Side-chain recognition in a minibinder for L antigen family member 3

Target, L antigen family member 3: MEVQRALEFTLSVPFPSPLNARIAHGALSPDPEPRKAEVSKELTVVENLLHVRWRAAEARLLRVSINSFLDHLGLVVETMEQFGPPVPR

Starting binder, 69 residues: SNNFLFSEFELEPGEIIVEKVGDTVTRTTLLFFKNGEPIRQVGIAPKEEFDEMADIFEEAAEKLDKIAQ

The two are predicted to dock like this:
């Protein structure tokens, strides 16, 4: 598939704890509605790391998806710093 | 190929590694994140897309630096 070229981009983002990483995973998980996305994004948690893997056929689609994700990541990180992970009593 | 294998390479903070294997170019770097923990970035693209991938890589690094503050 010379016509279908796969661009891939991955991030490994550390969090203070595995609990934080799991909460971030839930907050950043893709909407289940993107049925015809020409870009895919997969989130996986391993210990305190959130791994994000993009695949796209076009760089412009990849760029948009990464920028949108990072905007949301910034909000999640800021929220965790202000409130911390949920603490059950 | 699996890009997780490249993420296992030992990197100094701020170091950028570019590997070219056939028609594929891989770019790997570490950024400082909050609490001094690194973020690992890996971009994989055909060689024809290398410059555009490098731009995407740099744009992402800028946003991550802002988040890490």
């Amino acid at each position: 598939m010379e016509v279908q070229r796969a661009l891939e981009f991955t991030l490994s983002v550390p969090f203070p704890s595995p609990l934080n990483a799991r909460i971030a995973h839930g907050a950043l998980s893709p909407d289940p509605e993107p049925r015809k996305a020409e870009v895919s994004k997969e989130l996986t948690v391993v210990e305190n790391l959130l791994h994000v893997r993009w695949r796209a056929a076009e760089a412009r689609l990849l760029r948009v998806s990464i920028n949108s994700f990072l905007d949301h990541l910034g909000l999640v990180v800021e929220t965790m710093e202000q409130f911390g992970p949920p603490v059950p009593r | 190929s699996n890009n997780f294998l490249f993420s296992e390479f030992e990197l100094e903070p701020g170091e950028i590694i570019v590997e070219k294997v056939g028609d594929t170019v891989t770019r790997t770097t570490l950024l400082f994140f909050k609490n001094g923990e690194p973020i690992r970035q890996v971009g994989i693209a055909p060689k024809e897309e290398f410059d555009e991938m490098a731009d995407i890589f740099e744009e992402a690094a800028e946003k991550l630096d802002k988040i890490a503050q």

The site combined a strand edge with a helical face. Binder residues R40, V42 and I44 paired their backbones with target S12, T10 and E8, while the binder's helix lay against target F9 and the helical stretch from A59 to V77. All structures and effects described here were computed from models of the interface, not measured.

1. N35K/L64R made predicted binding much weaker than in the starting design, the first baseline. Binder N35 had only grazed target P16, whereas helix residue L64 had rested against target L70. The mutant could not be placed reliably, but a charge beside that leucine was a plausible liability.

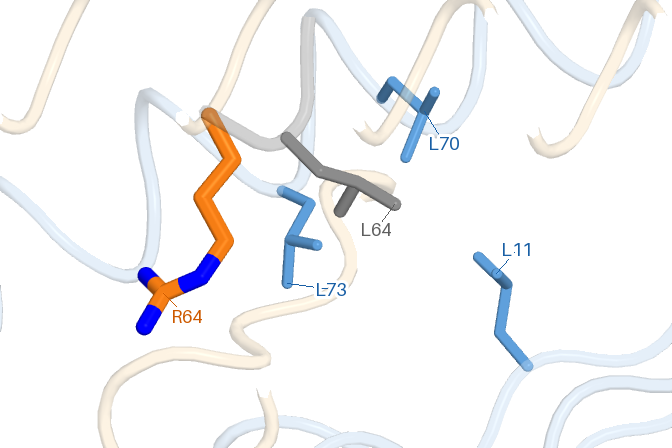
L64R overlaid on the earlier pose near target L11, L70 and L73, with the old side chain gray, the new one orange and target residues blue. In every panel, a dashed line is a polar contact in that particular model; the text follows the consensus of the predictions, so the two can differ.

2. With V42Y/K63L, predicted binding was far weaker, and no dependable pose emerged. Binder V42 had paired with target T10, and K63 had touched target N67 and L70 while forming a salt bridge with D71. Leucine could not supply that bridge, although the bulky strand tyrosine may also have mattered.

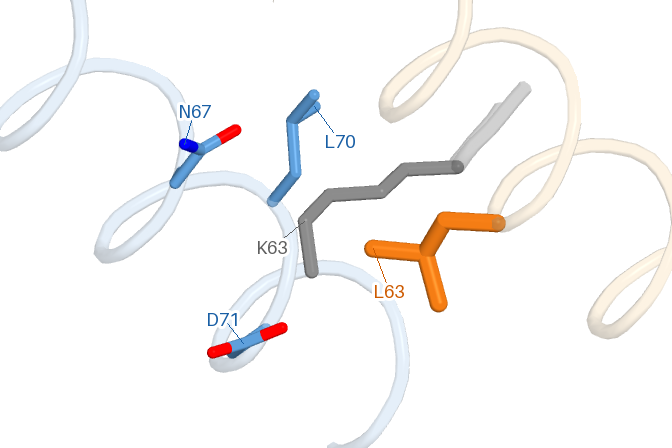
K63L overlaid on the earlier pose near target N67, L70 and D71.

3. F57L/I67T also gave much weaker predicted binding. In the binder's helix, F57 had met target F9, and I67 had covered target L73, G74 and V77. The mutant's position was uncertain, but both mutations reduced nonpolar surface, which probably loosened the fit.

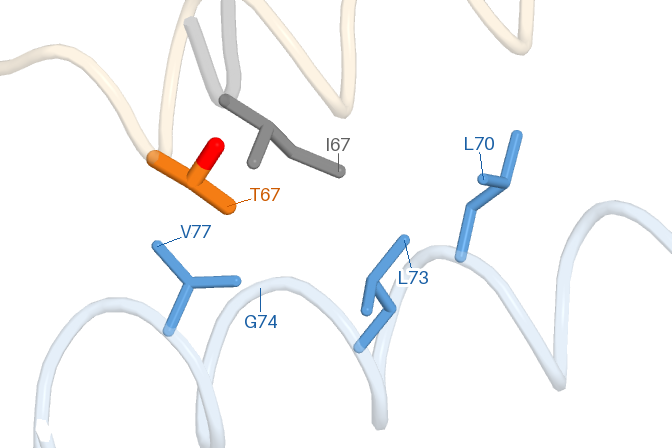
I67T beside target L70, L73, G74 and V77.

4. Predicted binding was weaker for P38Y/L64Y. Binder position 38 still only brushed target S12 and P14, while Y64 kept target L70 and added L11. Target F9 lost binder A60 and gained I56, suggesting that the larger ring had shifted the helix.

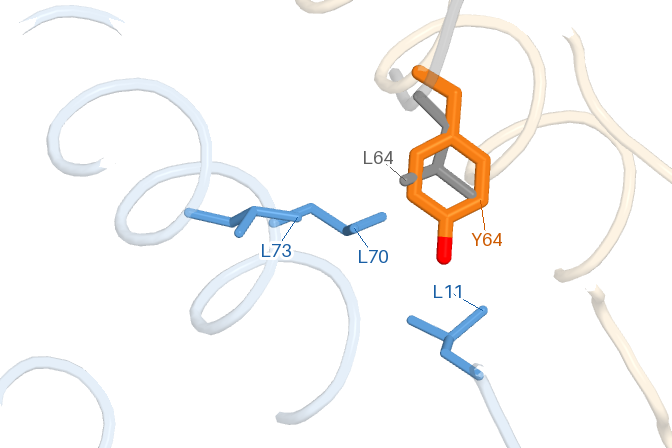
L64Y beside target L11, L70 and L73.

5. K34L/E59R left predicted binding far weaker, with no trustworthy placement. Binder loop residue K34 had formed a salt bridge with target E81, and helix residue E59 another with target R63. The mutations removed both pairings and may have introduced repulsion between two arginines.

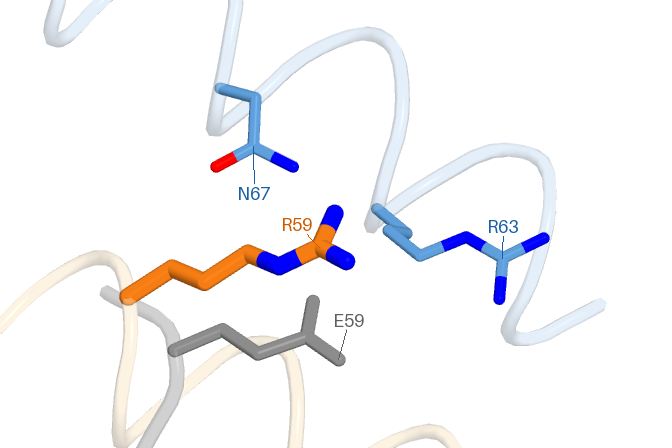
E59R beside target R63 and N67.

6. For N35D/R40E, predicted binding was weaker. The binder's loop lost its faint touch on target P16, and binder P46 left target R5, but E40 retained the backbone hydrogen bond to target S12. The added negative charge may have been unfavorable, though the contacts offered no clear cause.

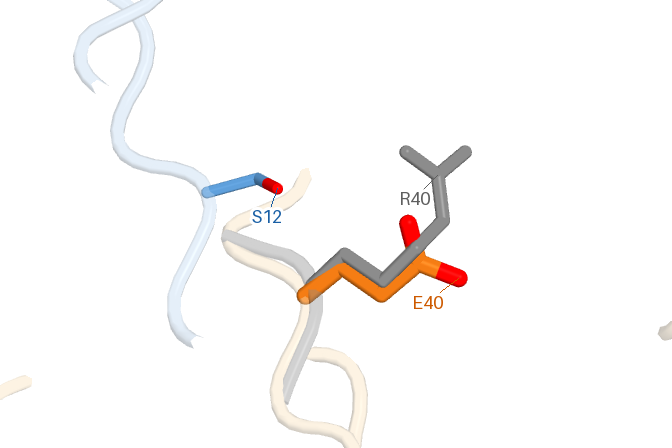
R40E beside target S12.

7. F33L/Q41E led to weaker predicted binding. Binder F33 had lain against target V13 and P14, whereas leucine scarcely reached P14. Binder E41 still met target F9 and L11, bringing a charge to nonpolar neighbors. Either change could have outweighed an extra hydrogen bond between binder V42 and target T10.

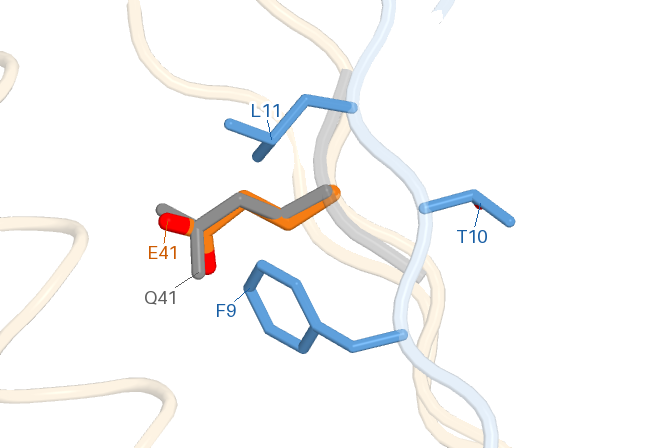
Q41E beside target F9, T10 and L11.

8. M53Y/A60F was predicted to bind more weakly. Binder Y53 kept target L62 and added a hydrogen bond to the target E8 backbone, while F60 extended beyond target F9 to R63, I66 and L70. Binder K63 lost target N67 as E59 bonded to it. Despite their added contacts, the two rings may have crowded the helix.

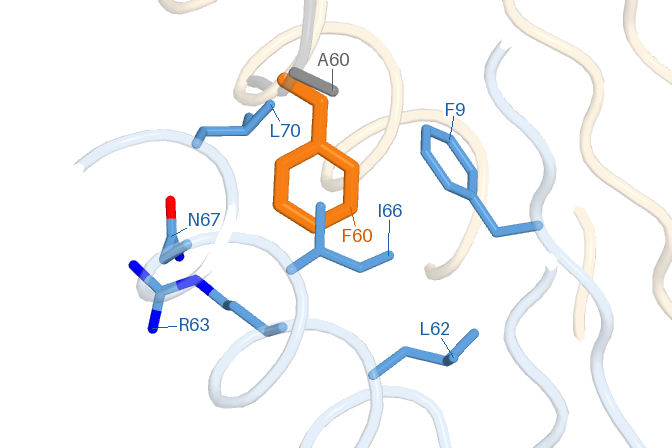
A60F among target F9, L62, R63, I66, N67 and L70.

9. I44K/E49K produced stronger predicted binding and became the baseline. The contacts at both positions were unchanged: binder K44 paired its backbone with target E8, and loop residue K49 rested on target L7. More positive charge near E8 may have helped, but no new salt bridge appeared, and neither lysine was tested alone.

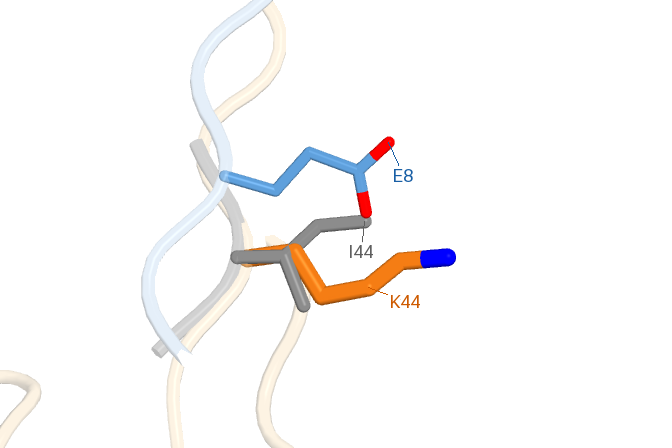
I44K beside target E8.

10. Against this baseline, R40N/L64I showed much weaker predicted binding. Binder N40 preserved the backbone bond to target S12. Binder L64 had by now reached both target L11 and L70, but isoleucine met only L70, and binder A60 lost target F9. Branching close to the helix backbone may have spoiled the fit.

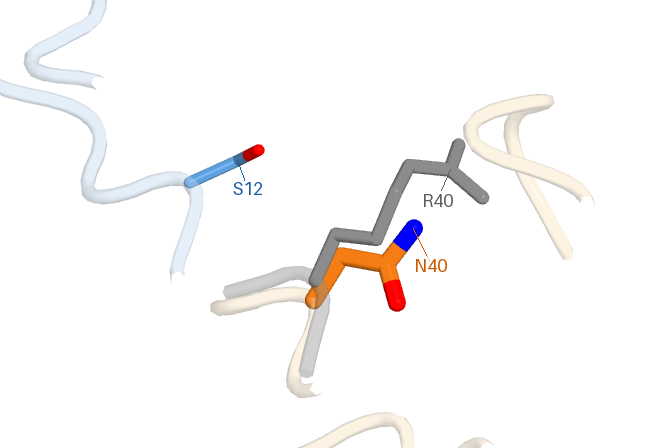
R40N beside target S12.

11. Predicted binding was weaker with F33E/R40N. Binder E33 made no lasting contact where phenylalanine had covered target V13 and P14, while N40 again held target S12. New contacts from binder I56 to target F9 and binder E59 to target N67 did not compensate. As in mutant 7, losing the ring was a likely cost.

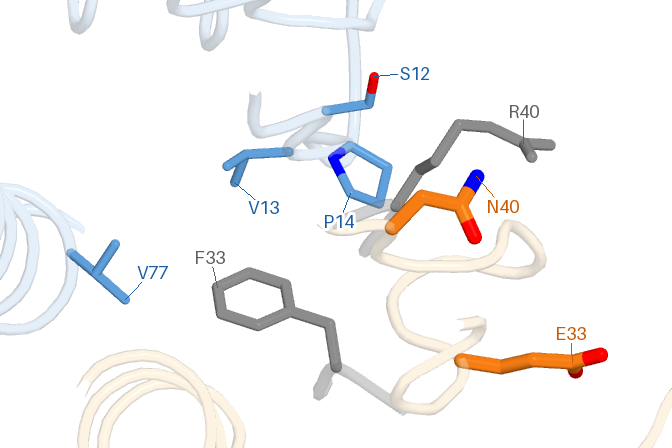
R40N and F33E near target S12, V13, P14 and V77.

12. With Q41V/G43A, predicted binding was stronger, and both mutations joined the two lysines in the baseline. Binder V41 kept target F9 and L11. Binder G43 had merely skimmed target E8 and F9, whereas alanine settled against F9, as did binder I56. Small nonpolar groups probably suited this surface and may have steadied the strand, though their separate contributions were unknown.

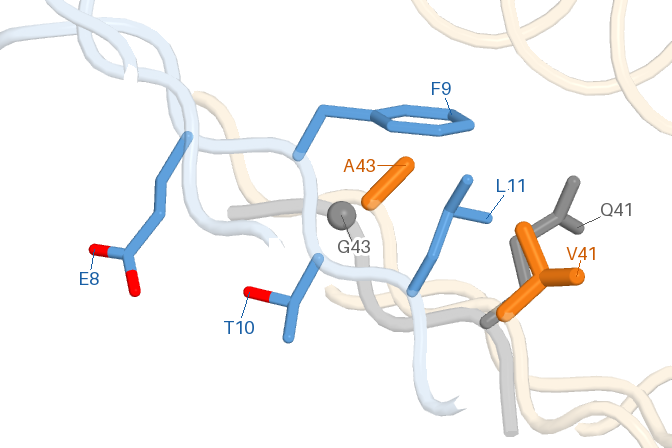
Q41V and G43A along target E8, F9, T10 and L11.

13. R40Y/M53F made predicted binding weaker. Binder Y40 added packing to its backbone bond with target S12, and F53 reached target E8 and F9 as well as methionine's partners, L7 and L62. Binder L64 gained target L11, but I56 lost target F9 and L62. As in mutant 8, a ring at position 53 may have crowded its neighbors.

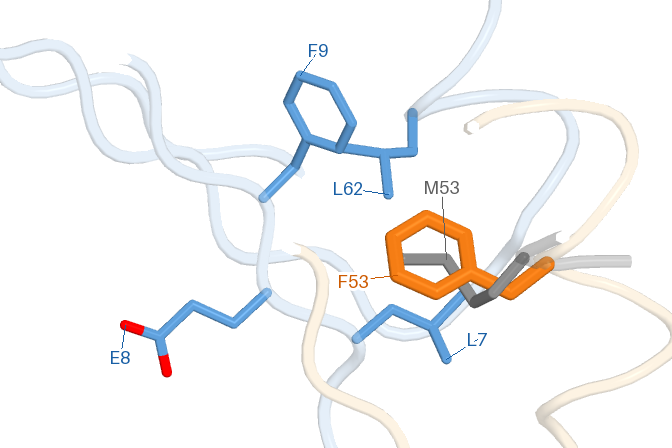
M53F among target L7, E8, F9 and L62.

14. For I39V/I67W, predicted binding was far weaker. Binder position 39 remained only loosely in touch with target S12, V13 and P14. Binder W67 kept target G74 but lost L73 and V77, suggesting a poor match in shape. Binder F33 also lost target P14, although K34 bridged to target E81.

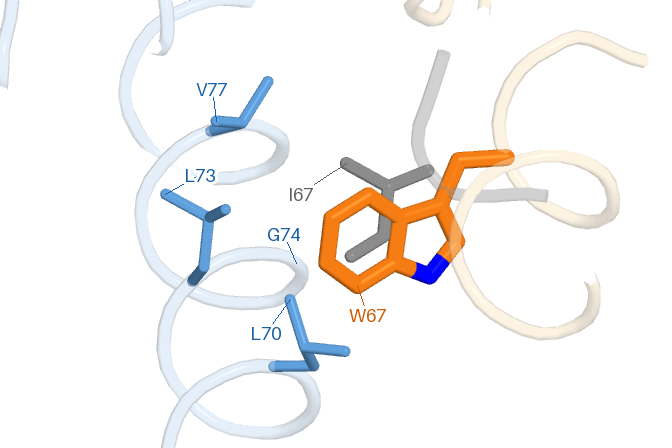
I67W beside target L70, L73, G74 and V77.

15. P46W/I56F resulted in much weaker predicted binding. Binder W46 spread over target R5, A6 and L7, where proline had made little contact. Binder F56 kept target F9 and R63 but traded A59 and L62 for I66, and binder A60 lost target F9. Disturbed helix packing may have outweighed the gains along the strand.

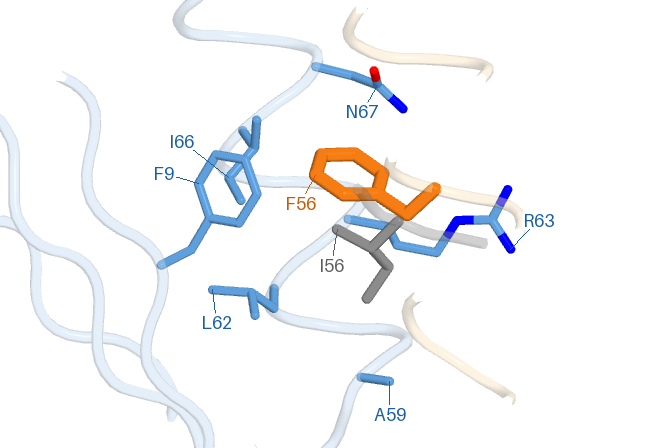
I56F among target F9, A59, L62, R63, I66 and N67.

16. V41M/I67K gave weaker predicted binding. Binder M41 retained target F9 and L11, while K67 kept target G74 but exchanged L73 and V77 for L70. Binder F33 moved from target V13 and P14 to V77, and binder A60 lost target F9. Like threonine and tryptophan, lysine seemed a poorer match than isoleucine for this nonpolar patch.

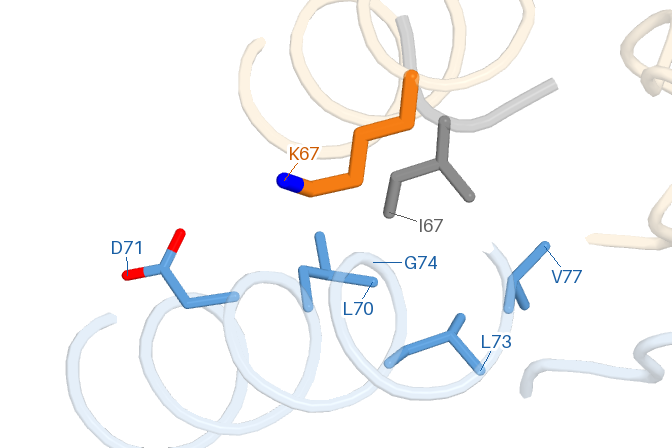
I67K beside target L70, D71, L73, G74 and V77.

The best design was mutant 12, carrying Q41V/G43A/I44K/E49K. Its interface was modelled with confidence, and its predicted binding was much stronger than that of the starting design.

Final binder: SNNFLFSEFELEPGEIIVEKVGDTVTRTTLLFFKNGEPIRVVAKAPKEKFDEMADIFEEAAEKLDKIAQ

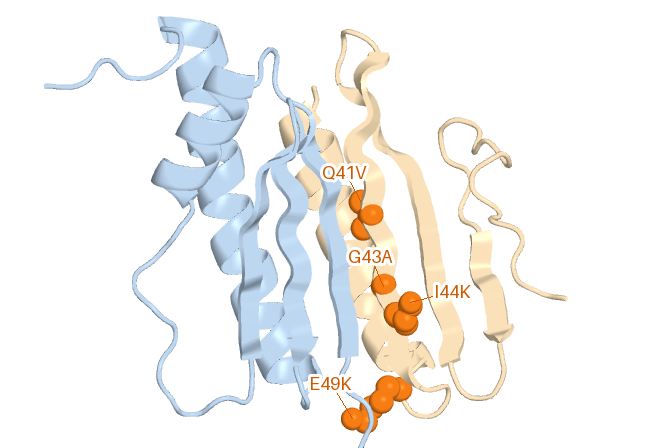
The final complex, with the target pale blue, the binder pale orange and side chains differing from the start as orange spheres.

The predictions favored a binder strand paired through positions 40, 42 and 44 with target S12, T10 and E8. They preferred small nonpolar side chains at binder 41 and 43 against target F9, together with lysines at 44 and 49. Binder R40 was best retained, although its contacts did not explain why, as was the ring of F33 over target V13 and P14.

On the binder's helix, the models favored aliphatic shapes: M53 and I56 against target L62, A60 against target F9, L64 against target L70, and I67 across target L73, G74 and V77. Binder E59 and K63 supplied opposite charges to target R63 and D71. Because mutations came in pairs, individual preferences remained inferences. The changes to avoid appeared to be new aromatic bulk at binder 53, 56, 60, 64 or 67, charges on the nonpolar patches, and loss of the helix's salt bridges.